# An antibody Fv against small redox-active disulfide protein 2

The target, small redox-active disulfide protein 2 from Flavobacteriia: MKIIKVLGTGCPSCVSAEKVVVDVVNELNIEAKIIKVTEITEIMMYDVMITPAIVIDEKVVLKGRVPSKDEMQALLIDNFANNACCSEESAGDSCCSDDSSDACCSSEDKTSGCC

The starting Fv: VH: QVQLVQSGAEVKKPGASVKVSCKAFGYTFTTYAIHWVRQAPGQGLEWVGWINPLIGKTNYAQKFQGRVTMTRDTSISTAYMELSRLRSDDTAVYYCARNLFGTNALAIWGQGTMVTVSS VL: DIQMTQSPSSVSASVGDRVTIACRASESIYDFLNWYQQRPGKAPQLLIYAASNLQSGVPSRFSGSGSGTDFTLTINSLQPEDFATYYCQQYLSRRNTFGGGTKLEIK

Folding the sequences together gives this model.
């Protein structure tokens, strides 16, 4: 079961982000718990300075904007693949999307955290 | 009223360190980031870094990594920036600033602290 | 780090003119851009946040536009108090960066 947190204090973008998360979770039929985090102290504990933010299984995956449905879907799929990435088998599975320069553990690829 | 008040001007020799303070008033100190921005005479703004006052986590510009330390004391709502191994090109006004919640837009600025580094 | 390039570095204009100032990011920063005004001898002041949102108390003659890599600050009907230097700032990355500034001089 995925735990998805939507961080924000109720601004229109925060509401839209929550709706996208709910819609995508339902469309993919994912077993998930969606939690709205509105307390500023809790948001600061994630070291998030830009809202809305999306946290999947305690990892901040998006900050400061509303994802498209396709992007949200990709974030959920990448989070699942990330858990299996690199420690899984064999080749076939690209741990890293073809992000320029670096190996799967490189910096800002929020949709791929494979390493 | 929301306000940031900084410590007074400093004159230092090359190789020394300086510690600038920034005391917050009129809001809950731990619910906003504190940024540090400097400006050399006649030059533009240069971001130095930020601190999350709740958890003490920091983020520094690459140029200052290894020379700057940002800390805070939540009991007195005060942030600090210490810059070590000073050189003449560190001469600048150092500002602290508070963001708008939810963005890193710097809406509240301290008055600035002039740090002069001269032989 | 994300590079921010402002142009022009300075501009002279008359009261009443329409002035535009550009800021370009070295990679897409979506709308994660702020604009600041700094009058001589003063701390900077926030004008525009998130590319196009006017900060409280800022006159409506100021506006911001753009997304991705190209951003514009526009001042309609320039006033004498608008003599200042203007800076953009990106905040997409952990390490914020400012543009080099644009000095606006009143003829």
């Amino acid at each position: 079961m995925k735990i998805i947190k939507v961080l924000g204090t109720g601004c229109p973008s925060c509401v839209s982000a929550e709706k996208v998360v709910v819609d995508v979770v339902n469309e993919l039929n994912i077993e998930a718990k969606i939690i709205k985090v509105t307390e500023i102290t809790e948001i600061m504990m994630y070291d998030v300075m830009i809202t809305p933010a999306i946290v999947i299984d305690e990892k901040v995956v998006l900050k400061g904007r509303v994802p498209s449905k396709d992007e949200m879907q990709a974030l959920l799929i990448d989070n699942f693949a990330n858990n299996a990435c690199c420690s899984e088998e064999s080749a076939g599975d690209s741990c890293c999307s073809d992000d320029s320069s670096d190996a799967c553990c490189s910096s800002e690829d929020k949709t791929s955290g494979c390493c | 009223q929301v306000q940031l008040v900084q410590s007074g001007a400093e004159v230092k020799k090359p190789g020394a360190s300086v510690k600038v303070s920034c005391k917050a008033f009129g809001y809950t100190f731990t619910t906003y980031a504190i940024h540090w921005v400097r400006q050399a005479p006649g030059q533009g703004l240069e971001w130095v870094g930020w601190i999350n006052p709740l958890i003490g986590k920091t983020n520094y510009a690459q140029k200052f990594q290894g020379r700057v330390t940002m800390t805070r004391d939540t009991s007195i709502s005060t942030a600090y920036m210490e810059l070590s191994r000073l050189r003449s090109d560190d001469t600048a006004v150092y500002y602290c600033a508070r963001n708008l919640f939810g963005t890193n837009a710097l809406a509240i600025w301290g008055q600035g602290t002039m740090v002069t580094v001269s032989s | 780090d994300i590079q921010m390039t402002q142009s022009p570095s300075s501009v002279s204009a008359s009261v009443g003119d329409r002035v535009t100032i550009a800021c370009r990011a070295s990679e897409s920063i979506y709308d994660f851009l702020n604009w600041y005004q700094q009058r001589p001898g003063k701390a900077p002041q926030l004008l525009i946040y998130a590319a196009s949102n006017l900060q409280s108390g800022v006159p409506s003659r100021f506006s911001g536009s753009g997304s991705g890599t190209d951003f514009t600050l526009t001042i309609n009907s320039l006033q004498p108090e608008d003599f200042a230097t203007y800076y953009c700032q990106q905040y997409l990355s952990r390490r914020n960066t400012f543009g080099g500034g644009t000095k606006l001089e009143i003829k």

The site includes a helical patch (target Ile40, Thr41, Ile43, Met44 and Met45), a loop carrying Asp47, Met49, Ile50 and Thr51, and a stretch from Lys63 to Arg65. Antibody residues are labelled heavy or light and numbered sequentially along each chain.

All structures and binding outcomes here are computed, and none is measured. Each candidate is built from, and compared with, the parent, meaning the best design so far.

## The heavy chain around target Met49

Candidate 1 combines heavy p.Thr31Tyr and p.Asn52Gln and is predicted to be severely damaging. In the parent, heavy Thr31 rests against target Ile40, while heavy Asn52 hydrogen-bonds to target Asp47 and the Met44 backbone and touches Met49. The mutant cannot be placed reliably. The bulky tyrosine or the longer amide might spoil the fit, but their effects cannot be separated.

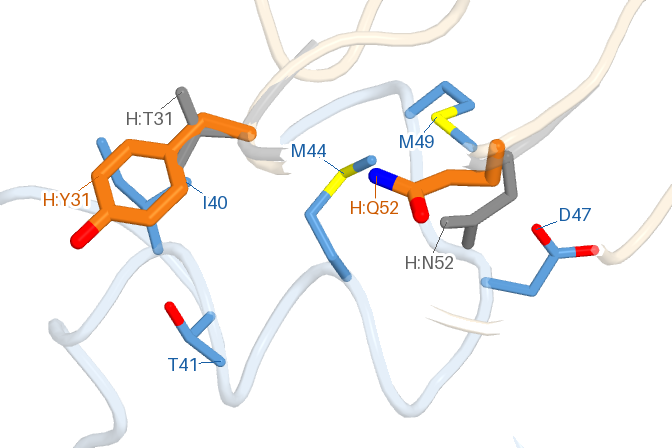
Heavy p.Thr31Tyr and p.Asn52Gln overlaid on the parent's pose, with old side chains gray, new ones orange, and target Ile40, Thr41, Met44, Asp47 and Met49 blue. The close-ups each come from a single predicted structure, whose polar contacts are dashed; the text counts only contacts that most of the models share.

Candidate 2, heavy p.Asn52Asp, is also predicted to be severely damaging, and gives no dependable complex. Aspartate keeps asparagine's size but lacks its hydrogen-bond donor. It probably forfeits the bonds to target Met44 and Asp47 while setting one negative charge beside another.

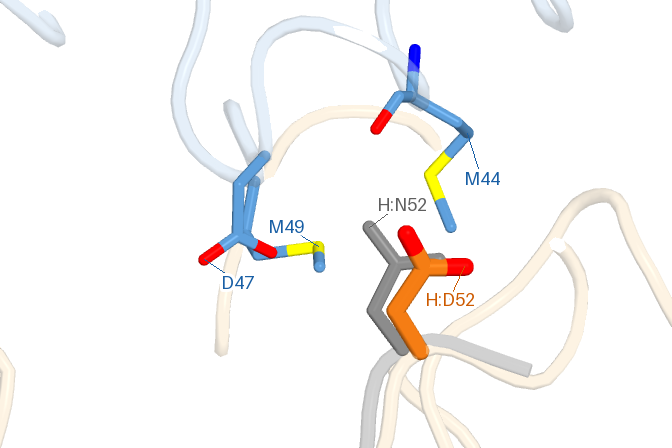
Heavy p.Asn52Asp overlaid on the parent's pose, with target Met44, Asp47 and Met49.

In candidate 3, heavy p.Ala33Gly is predicted to be damaging. The alanine lies against target Met49, and with glycine the binding geometry becomes uncertain. Losing the methyl group may remove useful packing or loosen CDR-H1.

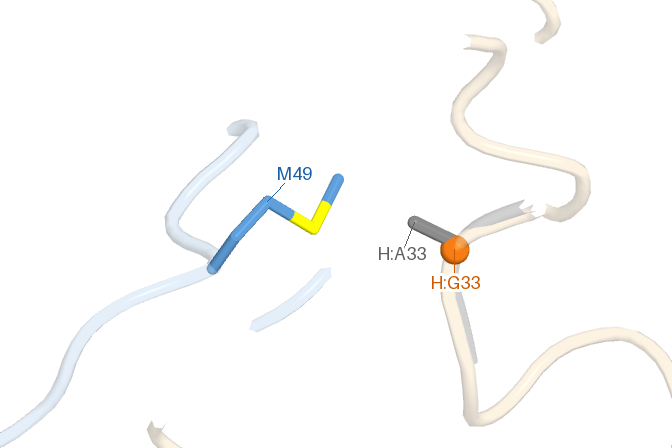
Heavy p.Ala33Gly overlaid on the parent's pose beside target Met49.

## Target Asp47 and Ile50

Candidate 4 carries heavy p.Lys57Ser, which is predicted to be tolerated, with no clear change. Lysine lies along target Asp47 and forms a salt bridge with it. Serine hydrogen-bonds to the same residue, which may compensate. The parent keeps its lysine.

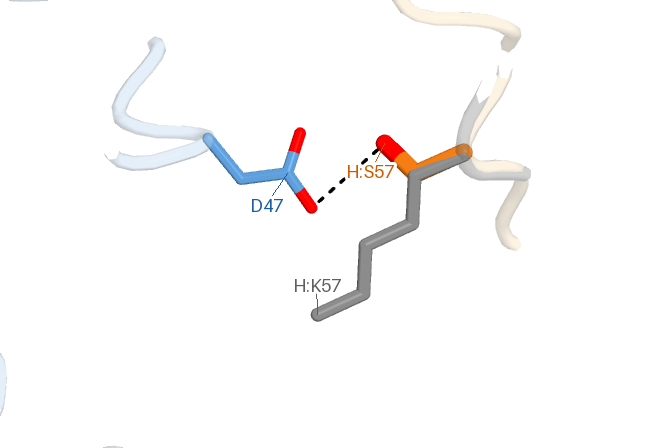
Heavy p.Lys57Ser beside target Asp47, with the parent overlaid on the new pose.

Light p.Tyr91Asp, candidate 5, is predicted to be tolerated without gain and is not kept. Tyrosine packs against target Ile50, whereas aspartate hardly reaches it. Light Phe32 picks up contact with Ile50, perhaps covering the loss.

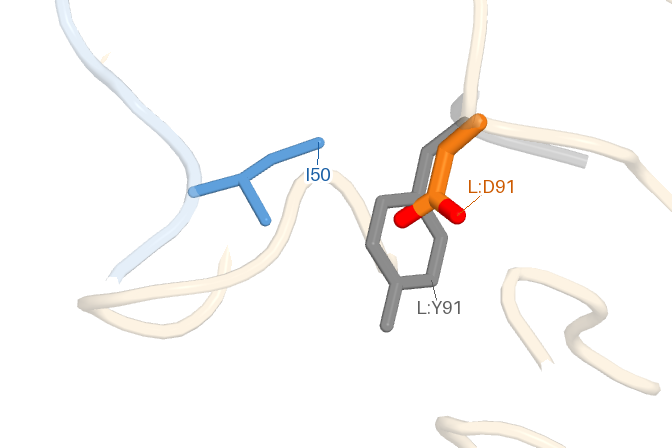
Light p.Tyr91Asp beside target Ile50.

Candidate 6 pairs heavy p.Ile55Ala with p.Lys57Glu and is predicted to be strongly damaging. Heavy Ile55 normally covers target Met45 and Asp47, and heavy Lys57 pairs with that aspartate. No reliable arrangement emerges for the mutant. Lost packing and charge repulsion are both plausible causes, but neither mutation is tested alone.

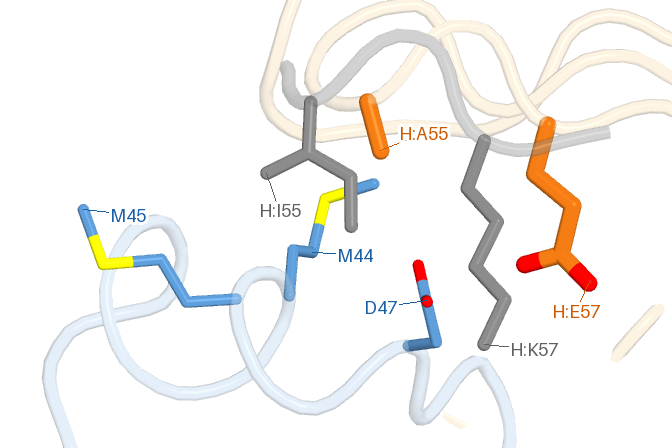
Heavy p.Ile55Ala and p.Lys57Glu with target Met44, Met45 and Asp47.

## CDR-H1 and CDR-L1

Candidate 7, heavy p.Thr31Asn, is predicted to be advantageous and becomes the parent. Asparagine sits against target Ile40 just as threonine does, so the contacts do not explain the gain.

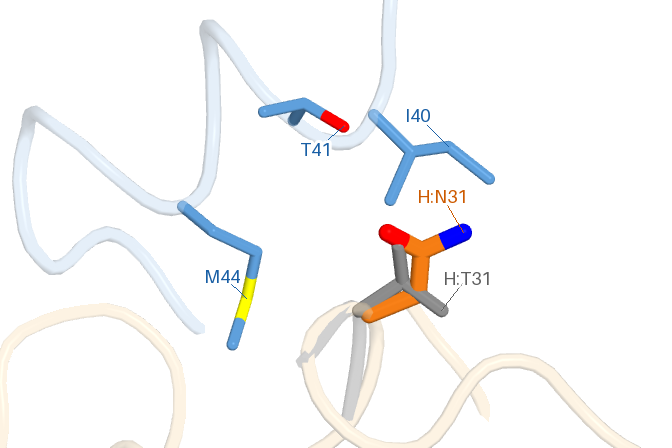
Heavy p.Thr31Asn with target Ile40, Thr41 and Met44, the previous parent overlaid on the new pose.

In candidate 8, light p.Phe32Arg is predicted to be tolerated but neutral. In this parent, phenylalanine contacts target Ile50 and Gly64. Arginine instead hydrogen-bonds to the backbone of target Thr51 and Gly64, the antibody shifts, and heavy Asn31 gains a hydrogen bond to target Thr41. The new bonds may only offset the lost packing, and the parent stands.

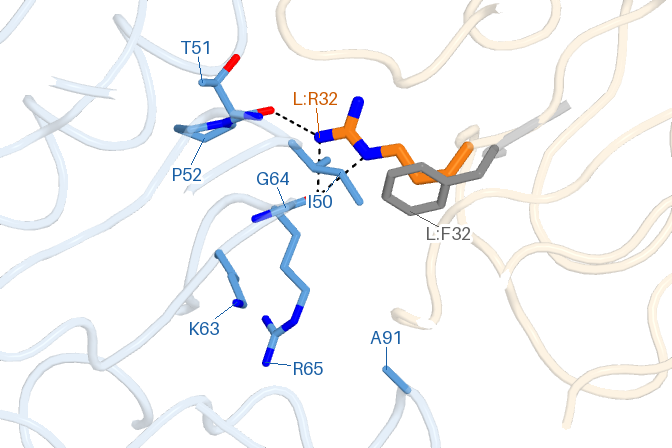
Light p.Phe32Arg among target residues including Ile50, Thr51, Gly64 and Arg65.

## CDR-H2 and the light-chain loops

Heavy p.Ile55Phe, candidate 9, is predicted to be highly damaging. Isoleucine fits against target Met45 and Asp47, but phenylalanine yields no trustworthy complex. Both are hydrophobic, which suggests that size and shape matter here.

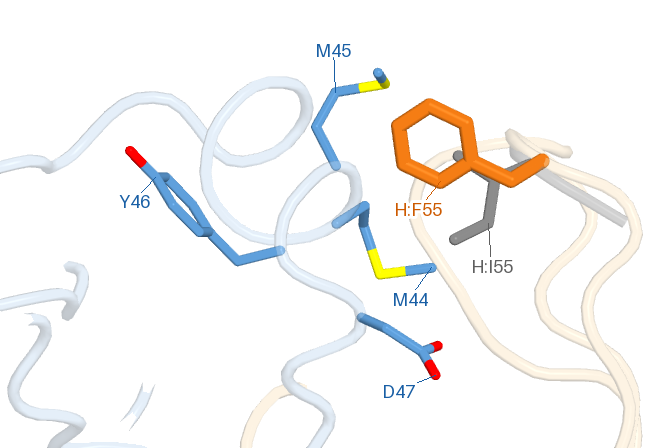
Heavy p.Ile55Phe overlaid on the parent's pose, with target Met44, Met45, Tyr46 and Asp47.

Candidate 10, light p.Tyr91Gly, is predicted to be advantageous and joins heavy Asn31 in a new parent. Tyrosine's packing against target Ile50 dwindles to a faint touch. Elsewhere, light Arg94 loses both a salt bridge to target Asp47 and a close approach to the like-charged target Lys63. Relieved repulsion or a more flexible CDR-L3 might help, although the contacts leave the cause unsettled.

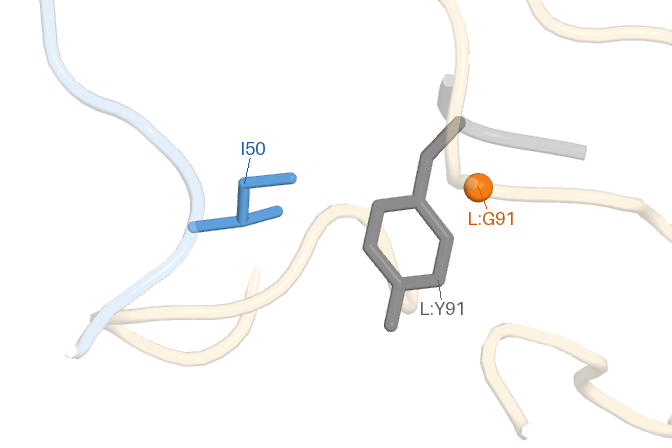
Light p.Tyr91Gly beside target Ile50.

Candidate 11 introduces heavy p.Thr58Asn, which is predicted to be tolerated, making little difference. Neither side chain keeps a persistent contact with the target, which probably accounts for this. Threonine stays.

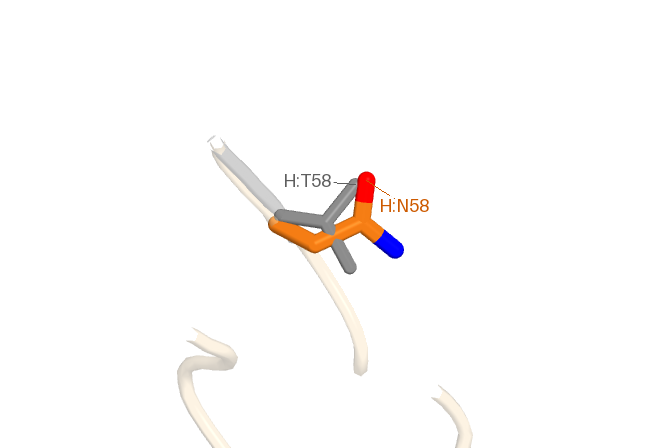
Heavy p.Thr58Asn, with the parent overlaid on the new pose and no target residue near enough to draw.

Together, heavy p.Trp50Lys and light p.Arg95Asn form candidate 12, which is predicted to be severely damaging. In the parent, heavy Trp50 leans on target Met49, while light Arg95 has no lasting contact. In the shifted mutant complex, both new residues merely graze target Asp99. Light Arg94 gains packing against that aspartate, and heavy Asn104 against target Ile50. Losing the aromatic surface at target Met49 is a plausible cause, though the pairing prevents firm attribution.

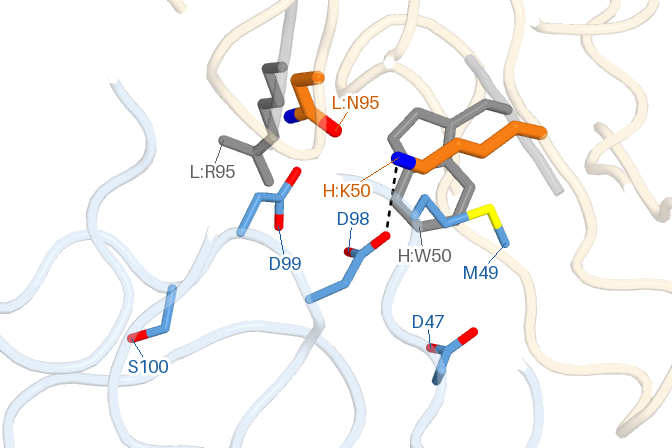
Heavy p.Trp50Lys and light p.Arg95Asn with target Asp47, Met49, Asp98, Asp99 and Ser100.

Candidate 13, light p.Leu92Glu, is predicted to be tolerated with no net benefit and is set aside. Both side chains only brush target Ile50, so there may be little packing to lose. The antibody shifts, and heavy Asn104 gains contact with that isoleucine.

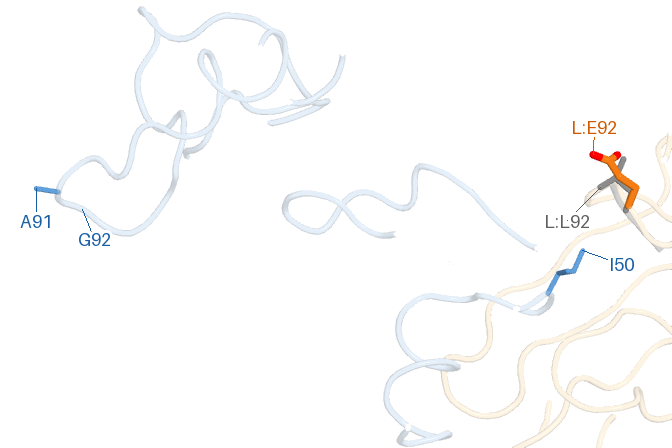
Light p.Leu92Glu with target Ile50, Ala91 and Gly92.

Candidate 14 combines light p.Phe32Arg and p.Leu92Met and is predicted to be advantageous, so both are kept. As the antibody shifts, arginine trades phenylalanine's packing against target Ile50 for hydrogen bonds to the Thr51 and Gly64 backbone, while still resting on Gly64. Leucine only brushes target Ile50, whereas methionine also skims Lys63, Gly64, Arg65 and Glu108. Arginine alone is neutral in an earlier parent and methionine is never tested alone, so the credit belongs to the pair in this background.

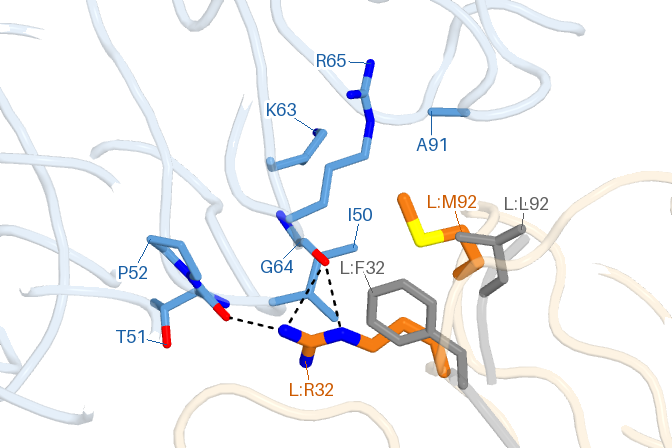
Light p.Phe32Arg and p.Leu92Met among target residues including Ile50, Thr51, Lys63, Gly64 and Arg65.

## The whole interface

Candidate 14 is the best design overall, carrying heavy p.Thr31Asn and light p.Phe32Arg, p.Tyr91Gly and p.Leu92Met. It is predicted to be far better than the start, with a confidently modelled interface.

Its sequence: VH: QVQLVQSGAEVKKPGASVKVSCKAFGYTFTNYAIHWVRQAPGQGLEWVGWINPLIGKTNYAQKFQGRVTMTRDTSISTAYMELSRLRSDDTAVYYCARNLFGTNALAIWGQGTMVTVSS VL: DIQMTQSPSSVSASVGDRVTIACRASESIYDRLNWYQQRPGKAPQLLIYAASNLQSGVPSRFSGSGSGTDFTLTINSLQPEDFATYYCQQGMSRRNTFGGGTKLEIK

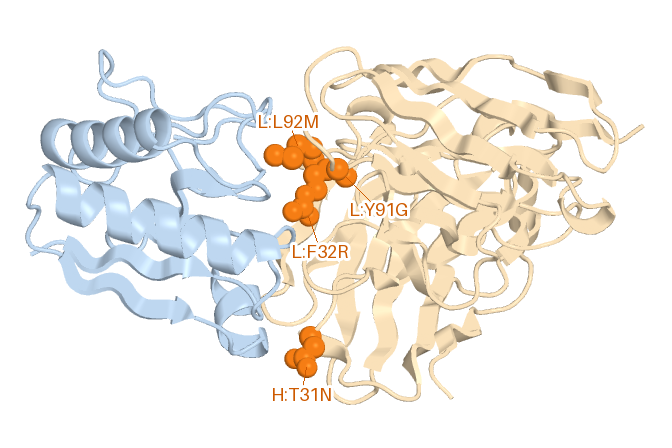
The final complex, with the target pale blue, the antibody pale orange and side chains that differ from the start as orange spheres.

The predictions favor an interface carried mainly by the heavy chain: aromatic Trp50 on target Met49, branched Ile55 on target Met45 and Asp47, and the Asn52 amide bonding to target Asp47 and the Met44 backbone. Heavy position 57 accepts lysine or serine as a partner for that aspartate. Heavy Leu54 and Phe101 cover the target helix, heavy Gly102 and Thr103 pair with the target loop's backbone, and light Tyr30 meets target Arg65, though no candidate tests these positions.

Around this core, the predictions favor asparagine at heavy 31, glycine at light 91, and arginine at light 32 together with methionine at light 92. They argue against aspartate at heavy 52, phenylalanine at heavy 55 and glycine at heavy 33. Paired mutations also cast suspicion, less directly, on lysine at heavy 50 and glutamate at heavy 57.